# Nanobody substitutions against AbiGi

The target was the abortive phage resistance protein AbiGi, an antitoxin from Gammaproteobacteria.

Target sequence: MPAKSHTLFHFTRSSGTLKSILKNGFWPRYCLEDIKWIEDEDNEFVAYPMVCFCDIPLSRVEEHVGFYGEFGLGLTKEWALKNGMTPVHYISQTSELPKSYNTLVDLLGESDKKDQGWEVLRFMLAHTKPLEGRMSVSGELINKEFHQESEWRYIARNENIHDTIVGNDYKTQEFIEGRNNETKRFCMLKFLPSDIKYIFVRNDSDIPEIIKFIQSELGGYPLNDVLLLISRVTSLESIRNDV

Starting nanobody, numbered sequentially along the chain: QVQLVESGGGLVQAGDSLRLSCAASGRLSAFYAFGWFRQALGKEREFVAVIGWGSDSTYYTDSVKGRFTISRDNAKNTVYLQMNSLKPEDTAVYYCARYFRLSGPLSEFDRYPDYWGQGTQVTVSS

Predicted structure:
Amino acid sequence: MPAKSHTLFHFTRSSGTLKSILKNGFWPRYCLEDIKWIEDEDNEFVAYPMVCFCDIPLSRVEEHVGFYGEFGLGLTKEWALKNGMTPVHYISQTSELPKSYNTLVDLLGESDKKDQGWEVLRFMLAHTKPLEGRMSVSGELINKEFHQESEWRYIARNENIHDTIVGNDYKTQEFIEGRNNETKRFCMLKFLPSDIKYIFVRNDSDIPEIIKFIQSELGGYPLNDVLLLISRVTSLESIRNDV
Amino acid sequence: QVQLVESGGGLVQAGDSLRLSCAASGRLSAFYAFGWFRQALGKEREFVAVIGWGSDSTYYTDSVKGRFTISRDNAKNTVYLQMNSLKPEDTAVYYCARYFRLSGPLSEFDRYPDYWGQGTQVTVSS
């Protein structure tokens, strides 16, 4: 039977971040995306406020944790669709699509609804990636084949936040954190215990800590929901030992 | 690499007209917009007008509406500021600036310029 995923995974590097997600939901933060594929030599990156998920089968989770972290959550695709998430549109840089975006930009300049069109275009571009490109990891550029990530994305939109951050503005940590605080205030992505299919921790020794956290901080939910959530906790250490 | 070179400044009398030009080098696409800022002696630099490179979308500060017109000539890679009915308070150094439109709408331009010209002096005598 072909592998079929019903779950989207989000990984993180620390139990502290996992606990914050469990308590408060996902925090859309401004993430750099390579935009050189749309012919901009001088503005090579744009940051969009987003939360990213991997659409992979459970059997492939181990492939991703080395890069993204050994703590994580698996959420249902039903929850993702309810929140308007969609797979990233991966394009070939040698196709006609980059040129088509430039043509669309020119046509927007002739439209009576220019500002609305620009907002729509930015939203579409926030869901589009080349097949491969550059990304910034700890301030260092690396090349990556993006389409192998099978990414789904939540792009935050709200009248009180900015759609993008570009160029020099992204290099200033105080500025970025100011923008991230706006998305924390207006755009947190929420879920219920029943939306969670898996909770991953690094080692078996992390399990009691997470269970105690769930009991103490999420105990306001119905008891059966909390008990089921606790049953979703497993360690990557345990999974590795059975393969 | 982008360079912006202003020209057309000078000394004129109140009520006169003057046309500033900003010649841009480098790659230009519909993703860019160009604007004019000015700085009077002892004051902060202030926004005057902006136009999209691939569109006729414009935005002006209130004090120049109806008197100043921003325009472009894509074949010459040039942006213009036609200044009519000049007043002594229009006296300033005028700067051309460029910004990337994916940063946000034209109405929020004040935080977006990534390249600036060297400026051209406009002096309006009473």

All structures, and every gain, loss or preservation of binding, were computed rather than measured.

## Step 1: R101Y/L102V

With R101Y/L102V in CDR3, the nanobody was predicted to bind more weakly than the starting design. The pair exchanged a positive charge for an aromatic ring and shortened a hydrophobic side chain. Neither design could be placed reliably on the target, so contacts offered no explanation. The starting design remained the reference, the best design so far.

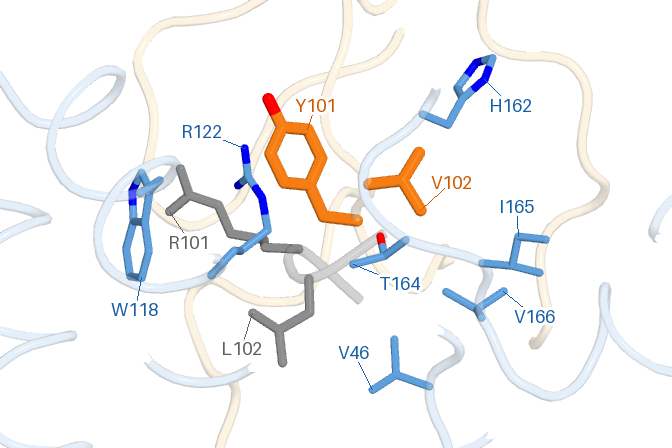
R101Y/L102V is shown near target V46, W118 and R122, with old side chains in gray, new ones in orange and target residues in blue. Dashes in these pictures mark polar contacts in a single prediction; some don't hold up in repeat predictions, and the text doesn't count them.

## Step 2: Y32L/S55N

The predicted effect of Y32L/S55N was negative. CDR1 lost an aromatic ring, and a small hydroxyl in CDR2 became a larger amide. The binding position was again too uncertain to interpret, and both substitutions were dropped.

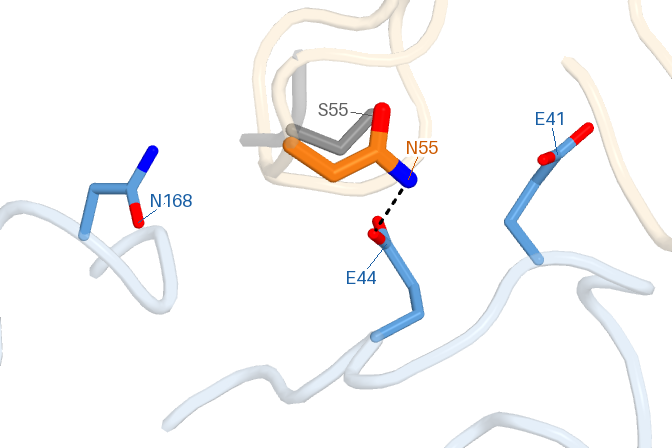
S55N is shown near target E41, E44 and N168, with the old binder laid onto the new pose.

## Step 3: F31R/Y112F

The F31R/Y112F variant was predicted to bind better and became the reference. Unlike its parent, it took up a well-defined position on the target. In CDR1, R31 formed a salt bridge with target D40, hydrogen-bonded to N102 and the I38 backbone, and rested against V105. In CDR3, F112 lay against target D169 and F175.

Arginine offers a charge and hydrogen-bond donors that phenylalanine lacks, which plausibly suited this acidic region, while the ring at 112 had an aromatic partner. Neither substitution was tested alone, so the credit could not be divided.

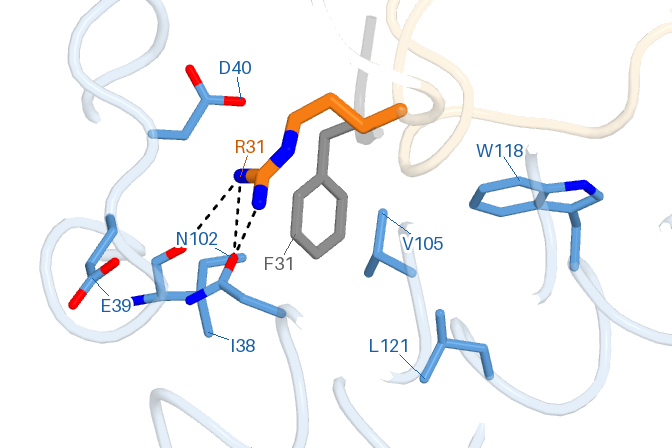
F31R is shown with target I38, E39, D40, N102 and V105.

## Step 4: R101Y/F109Y

R101Y/F109Y, both in CDR3, gave a design predicted to bind much more tightly. Binder R101 had leaned on target W118 and hydrogen-bonded through its backbone to R122. Y101 kept both interactions, added a hydrogen bond to target E39, and packed against E39, V105 and L125. Tyrosine probably suited this site because its ring could cover hydrophobic helix residues while its hydroxyl reached a carboxylate. Binder position 109 made no lasting target contact with either side chain.

Elsewhere, binder S29 and the R31 backbone gained hydrogen bonds to target D106, and binder S55 traded its backbone bond with target G109 for a bond to K114. Binder R31 and Y32 lost their hydrogen bonds to target I38 and D40, respectively. Both substitutions were carried forward.

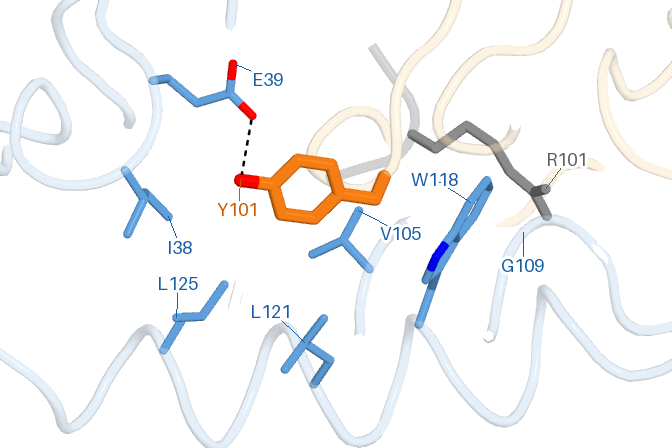
R101Y is shown among target E39, V105, W118, L121 and L125.

## Step 5: R98K/L102K

Introducing R98K/L102K into CDR3 had a strongly negative predicted effect. In the reference, binder R98 formed a salt bridge with target D42, while binder L102 sat against target V46 and R122 and bonded through its backbone to T164. The variant could no longer be placed with confidence and was discarded. Lysine at 102 may have been unwelcome beside a valine and another positive charge, though the change at 98 could also have contributed.

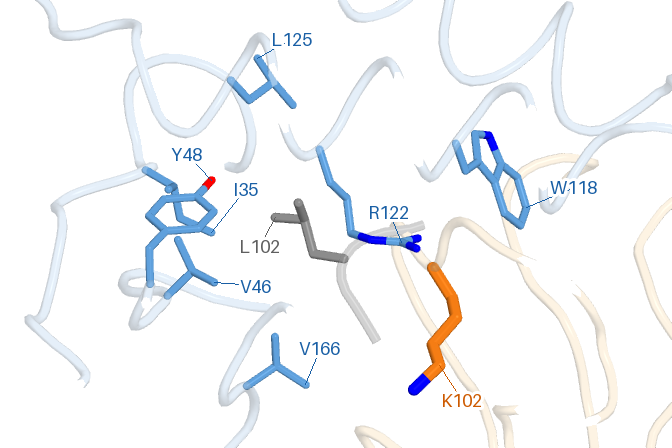
L102K is shown near target V46, Y48 and R122, with the variant laid onto the earlier design's pose.

## Step 6: L106N

The nanobody carrying L106N in CDR3 was predicted to bind worse. L106 had touched target D115 and formed a backbone hydrogen bond to it, whereas N106 held no steady contact. Nearby interactions shifted too: binder Y101, for example, exchanged target L125 for L121. Since even the backbone bond disappeared, leucine may have helped hold the loop in place. The reference kept L106.

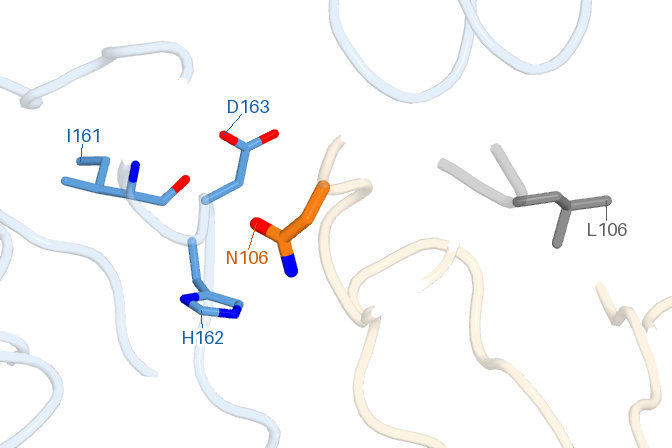
L106N is shown near target I161, H162 and D163, with the old binder laid onto the new pose.

## Step 7: G52L

With G52L in CDR2, the design was predicted to bind far more weakly. Glycine had only grazed target K114, and leucine packed against it. Binder V2 and F100 also gained contacts, but in CDR1, R27 lost its salt bridge with target E41 and R31 its backbone bond to target D106. The bulky side chain may have nudged the nanobody out of position, and it was not kept.

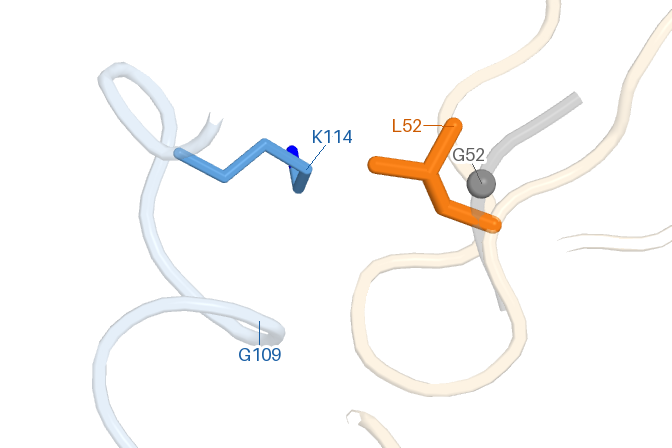
G52L is shown beside target G109 and K114.

## Step 8: Y32L/G104V

Y32L/G104V, spanning CDR1 and CDR3, had a large negative predicted effect. Both original residues made only glancing contact, binder Y32 with target D42 and W118, and binder G104 with target R122 and T164. Even so, the variant had no dependable binding position and was set aside. Those light contacts did not explain the loss, although valine may have blocked a loop shape that glycine allowed.

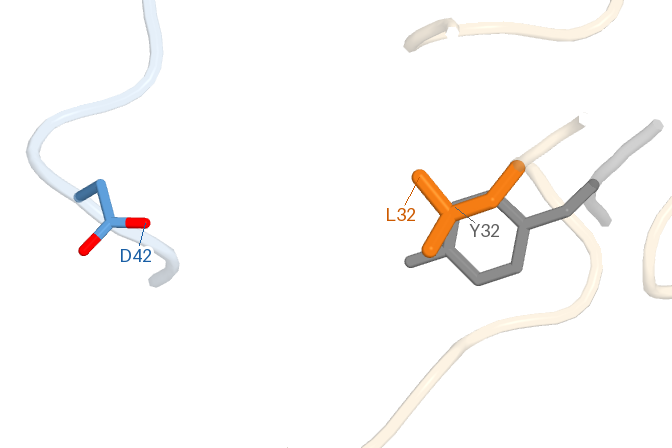
Y32L is shown beside target D42.

## Step 9: Y101R/P113A

After Y101R/P113A in CDR3, the nanobody was predicted to bind much worse. Of the tyrosine's target partners, arginine retained only W118, giving up E39, V105, R122 and L125. Binder L102 picked up target V105 and L125, but hydrogen bonds from CDR1 to target D106 and from CDR2 to target K114 were lost.

Binder position 113 had no stable contact before or after. The contacts therefore pointed to position 101, though removing a proline could also have loosened the loop. The reference stayed as it was.

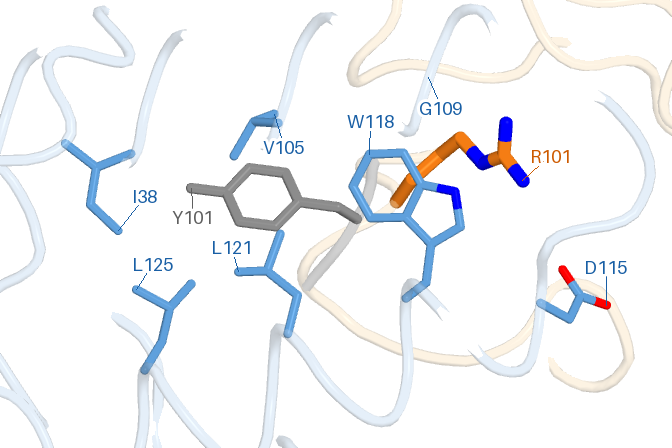
Y101R is shown among target V105, W118, L121 and L125.

## Step 10: F112L/D114H

For the CDR3 pair F112L/D114H, the predicted effect was strongly negative. Binder F112 had lain against target F175 and R179, whereas leucine merely brushed D169. Binder D114 had hydrogen-bonded to target N43, and histidine instead touched V166. CDR1 also lost contacts with target E41 and D106. A flat ring probably fitted the target's phenylalanine and arginine better than a branched chain did, but either substitution could have driven the loss. Neither was retained.

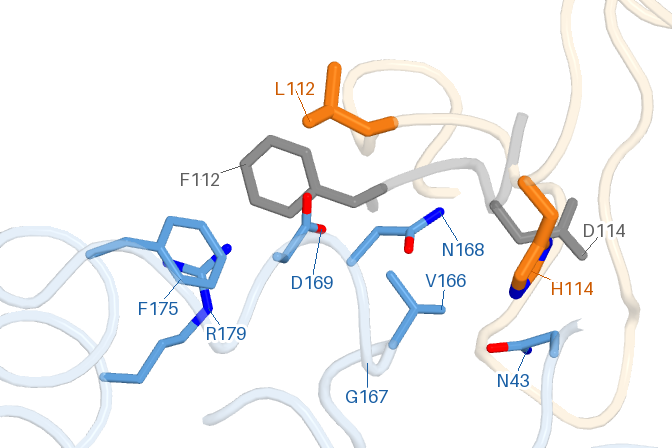
F112L/D114H is shown with target N43, V166, D169, F175 and R179.

## Step 11: F100L/G104D

The F100L/G104D variant, also altered in CDR3, was predicted to bind far more weakly. L100 preserved the phenylalanine's contacts with target N43 and V166 and added G167. D104, replacing a glycine that hardly met the target, brought a negative charge close to target D115. Polar links to target E41, D106 and K114 were lost as well. Charge repulsion was a plausible cause, although it was not separated from the loss of the ring at 100. The pair was dropped.

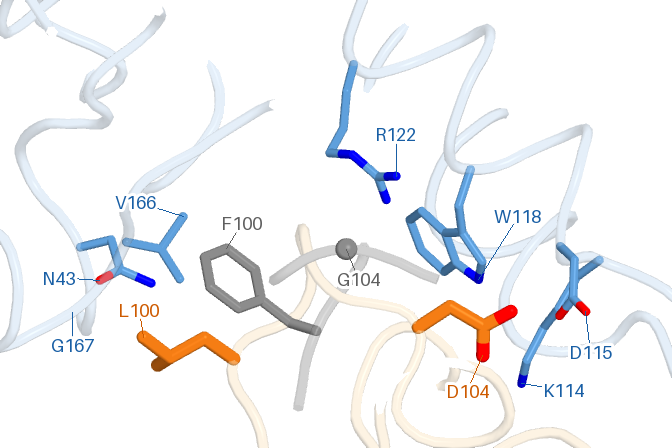
F100L/G104D is shown with target N43, D115, R122, V166 and G167.

## Step 12: G52S

G52S in CDR2 had a positive predicted effect and was carried into the reference. Serine turned the glycine's faint touch on target K114 into a packing contact, and binder Y101 gained contact with target L121. Leucine had also reached K114, but at the expense of CDR1 interactions. The comparison suggested room for a small, polar side chain at this position and little for a bulky hydrophobic one.

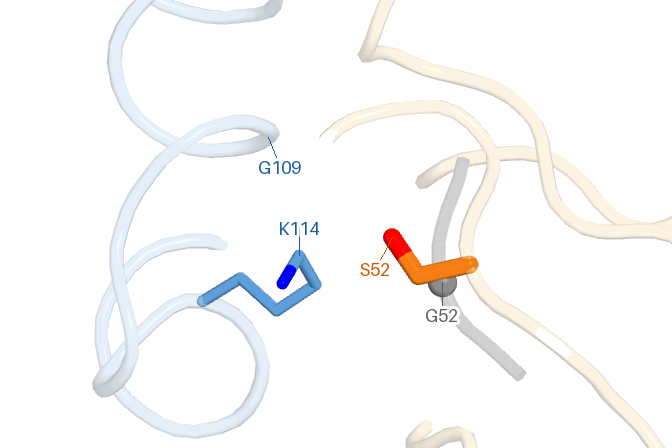
G52S is shown beside target G109 and K114.

## Step 13: G54F/L102P

Combining CDR2 and CDR3 substitutions in G54F/L102P gave a design predicted to bind much worse. Binder G54 had skimmed target G109 and E110, while binder L102 had engaged target V46, R122 and T164. No reliable placement emerged for the variant, which was discarded. Proline restricts the backbone and cannot donate a backbone hydrogen bond, so it may have disrupted the link to T164. Phenylalanine at 54 might equally have crowded the target helix.

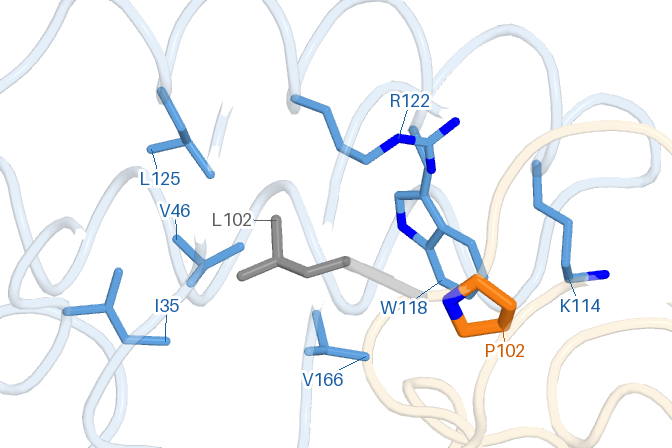
L102P is shown near target V46, W118 and R122, with the variant laid onto the earlier design's pose.

## Step 14: Y101R

With Y101R alone, the nanobody was predicted to bind much more weakly. This CDR3 arginine kept the contact with target W118 and the backbone bond to R122, but lost the tyrosine's interactions with E39, V105 and L121. CDR1 rearranged, gaining bonds to target D40 while losing bonds to E39 and D106. This step isolated the value of Y101, which stayed in the reference, and supported position 101 as a major contributor in steps 4 and 9.

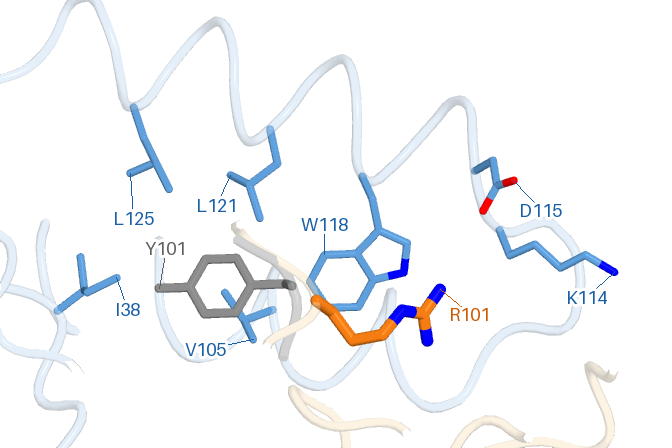
Y101R is shown with target I38, V105, W118 and L121.

## Step 15: A30T

A30T in CDR1 left predicted binding essentially unchanged. Alanine had rested against target D106 and G109, while threonine hydrogen-bonded to the D106 backbone and touched G109 and E110. Binder R31 meanwhile lost its backbone bond to target D106, so gain and loss may have cancelled. The reference kept A30.

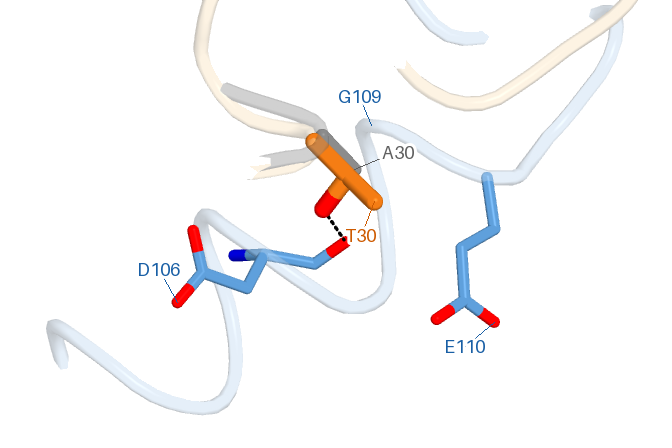
A30T is shown beside target D106, G109 and E110.

## F31R/G52S/R101Y/F109Y/Y112F together

The best design overall came from step 12. It was predicted to bind far more tightly than the starting nanobody, with moderate confidence in its modelled interface.

Final sequence: QVQLVESGGGLVQAGDSLRLSCAASGRLSARYAFGWFRQALGKEREFVAVISWGSDSTYYTDSVKGRFTISRDNAKNTVYLQMNSLKPEDTAVYYCARYFYLSGPLSEYDRFPDYWGQGTQVTVSS

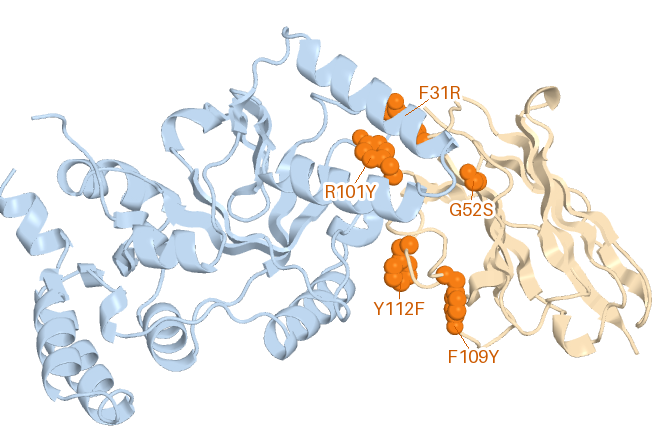
The whole final complex is shown with the target in pale blue, the binder in pale orange and side chains that differ from the start as orange spheres.

## What the predictions favored against AbiGi

The predictions favored an aromatic and hydrophobic CDR3. The clearest case was tyrosine at 101, covering target V105, W118 and L121 while bonding to E39. Around it, binder F100 met target N43 and V166, binder L102 met target V46 and R122, and binder F112 met target F175 and R179. Binder residues 105 to 107 held target D115, with leucine preferred over asparagine at 106, and binder D114 bonded to target N43.

In the other loops, the favored side chains were mostly polar: arginine at 31 for the target's acidic E39 and D106, serine at 29 for target D106, and small serines at 52 and 55 for target K114.

Single substitutions argued against arginine at 101 and bulk at 52. Paired substitutions argued, less certainly, against lysine or proline at 102, replacing the glycines at 54 and 104, placing an acid near target D115, and removing the rings at 32, 100 and 112.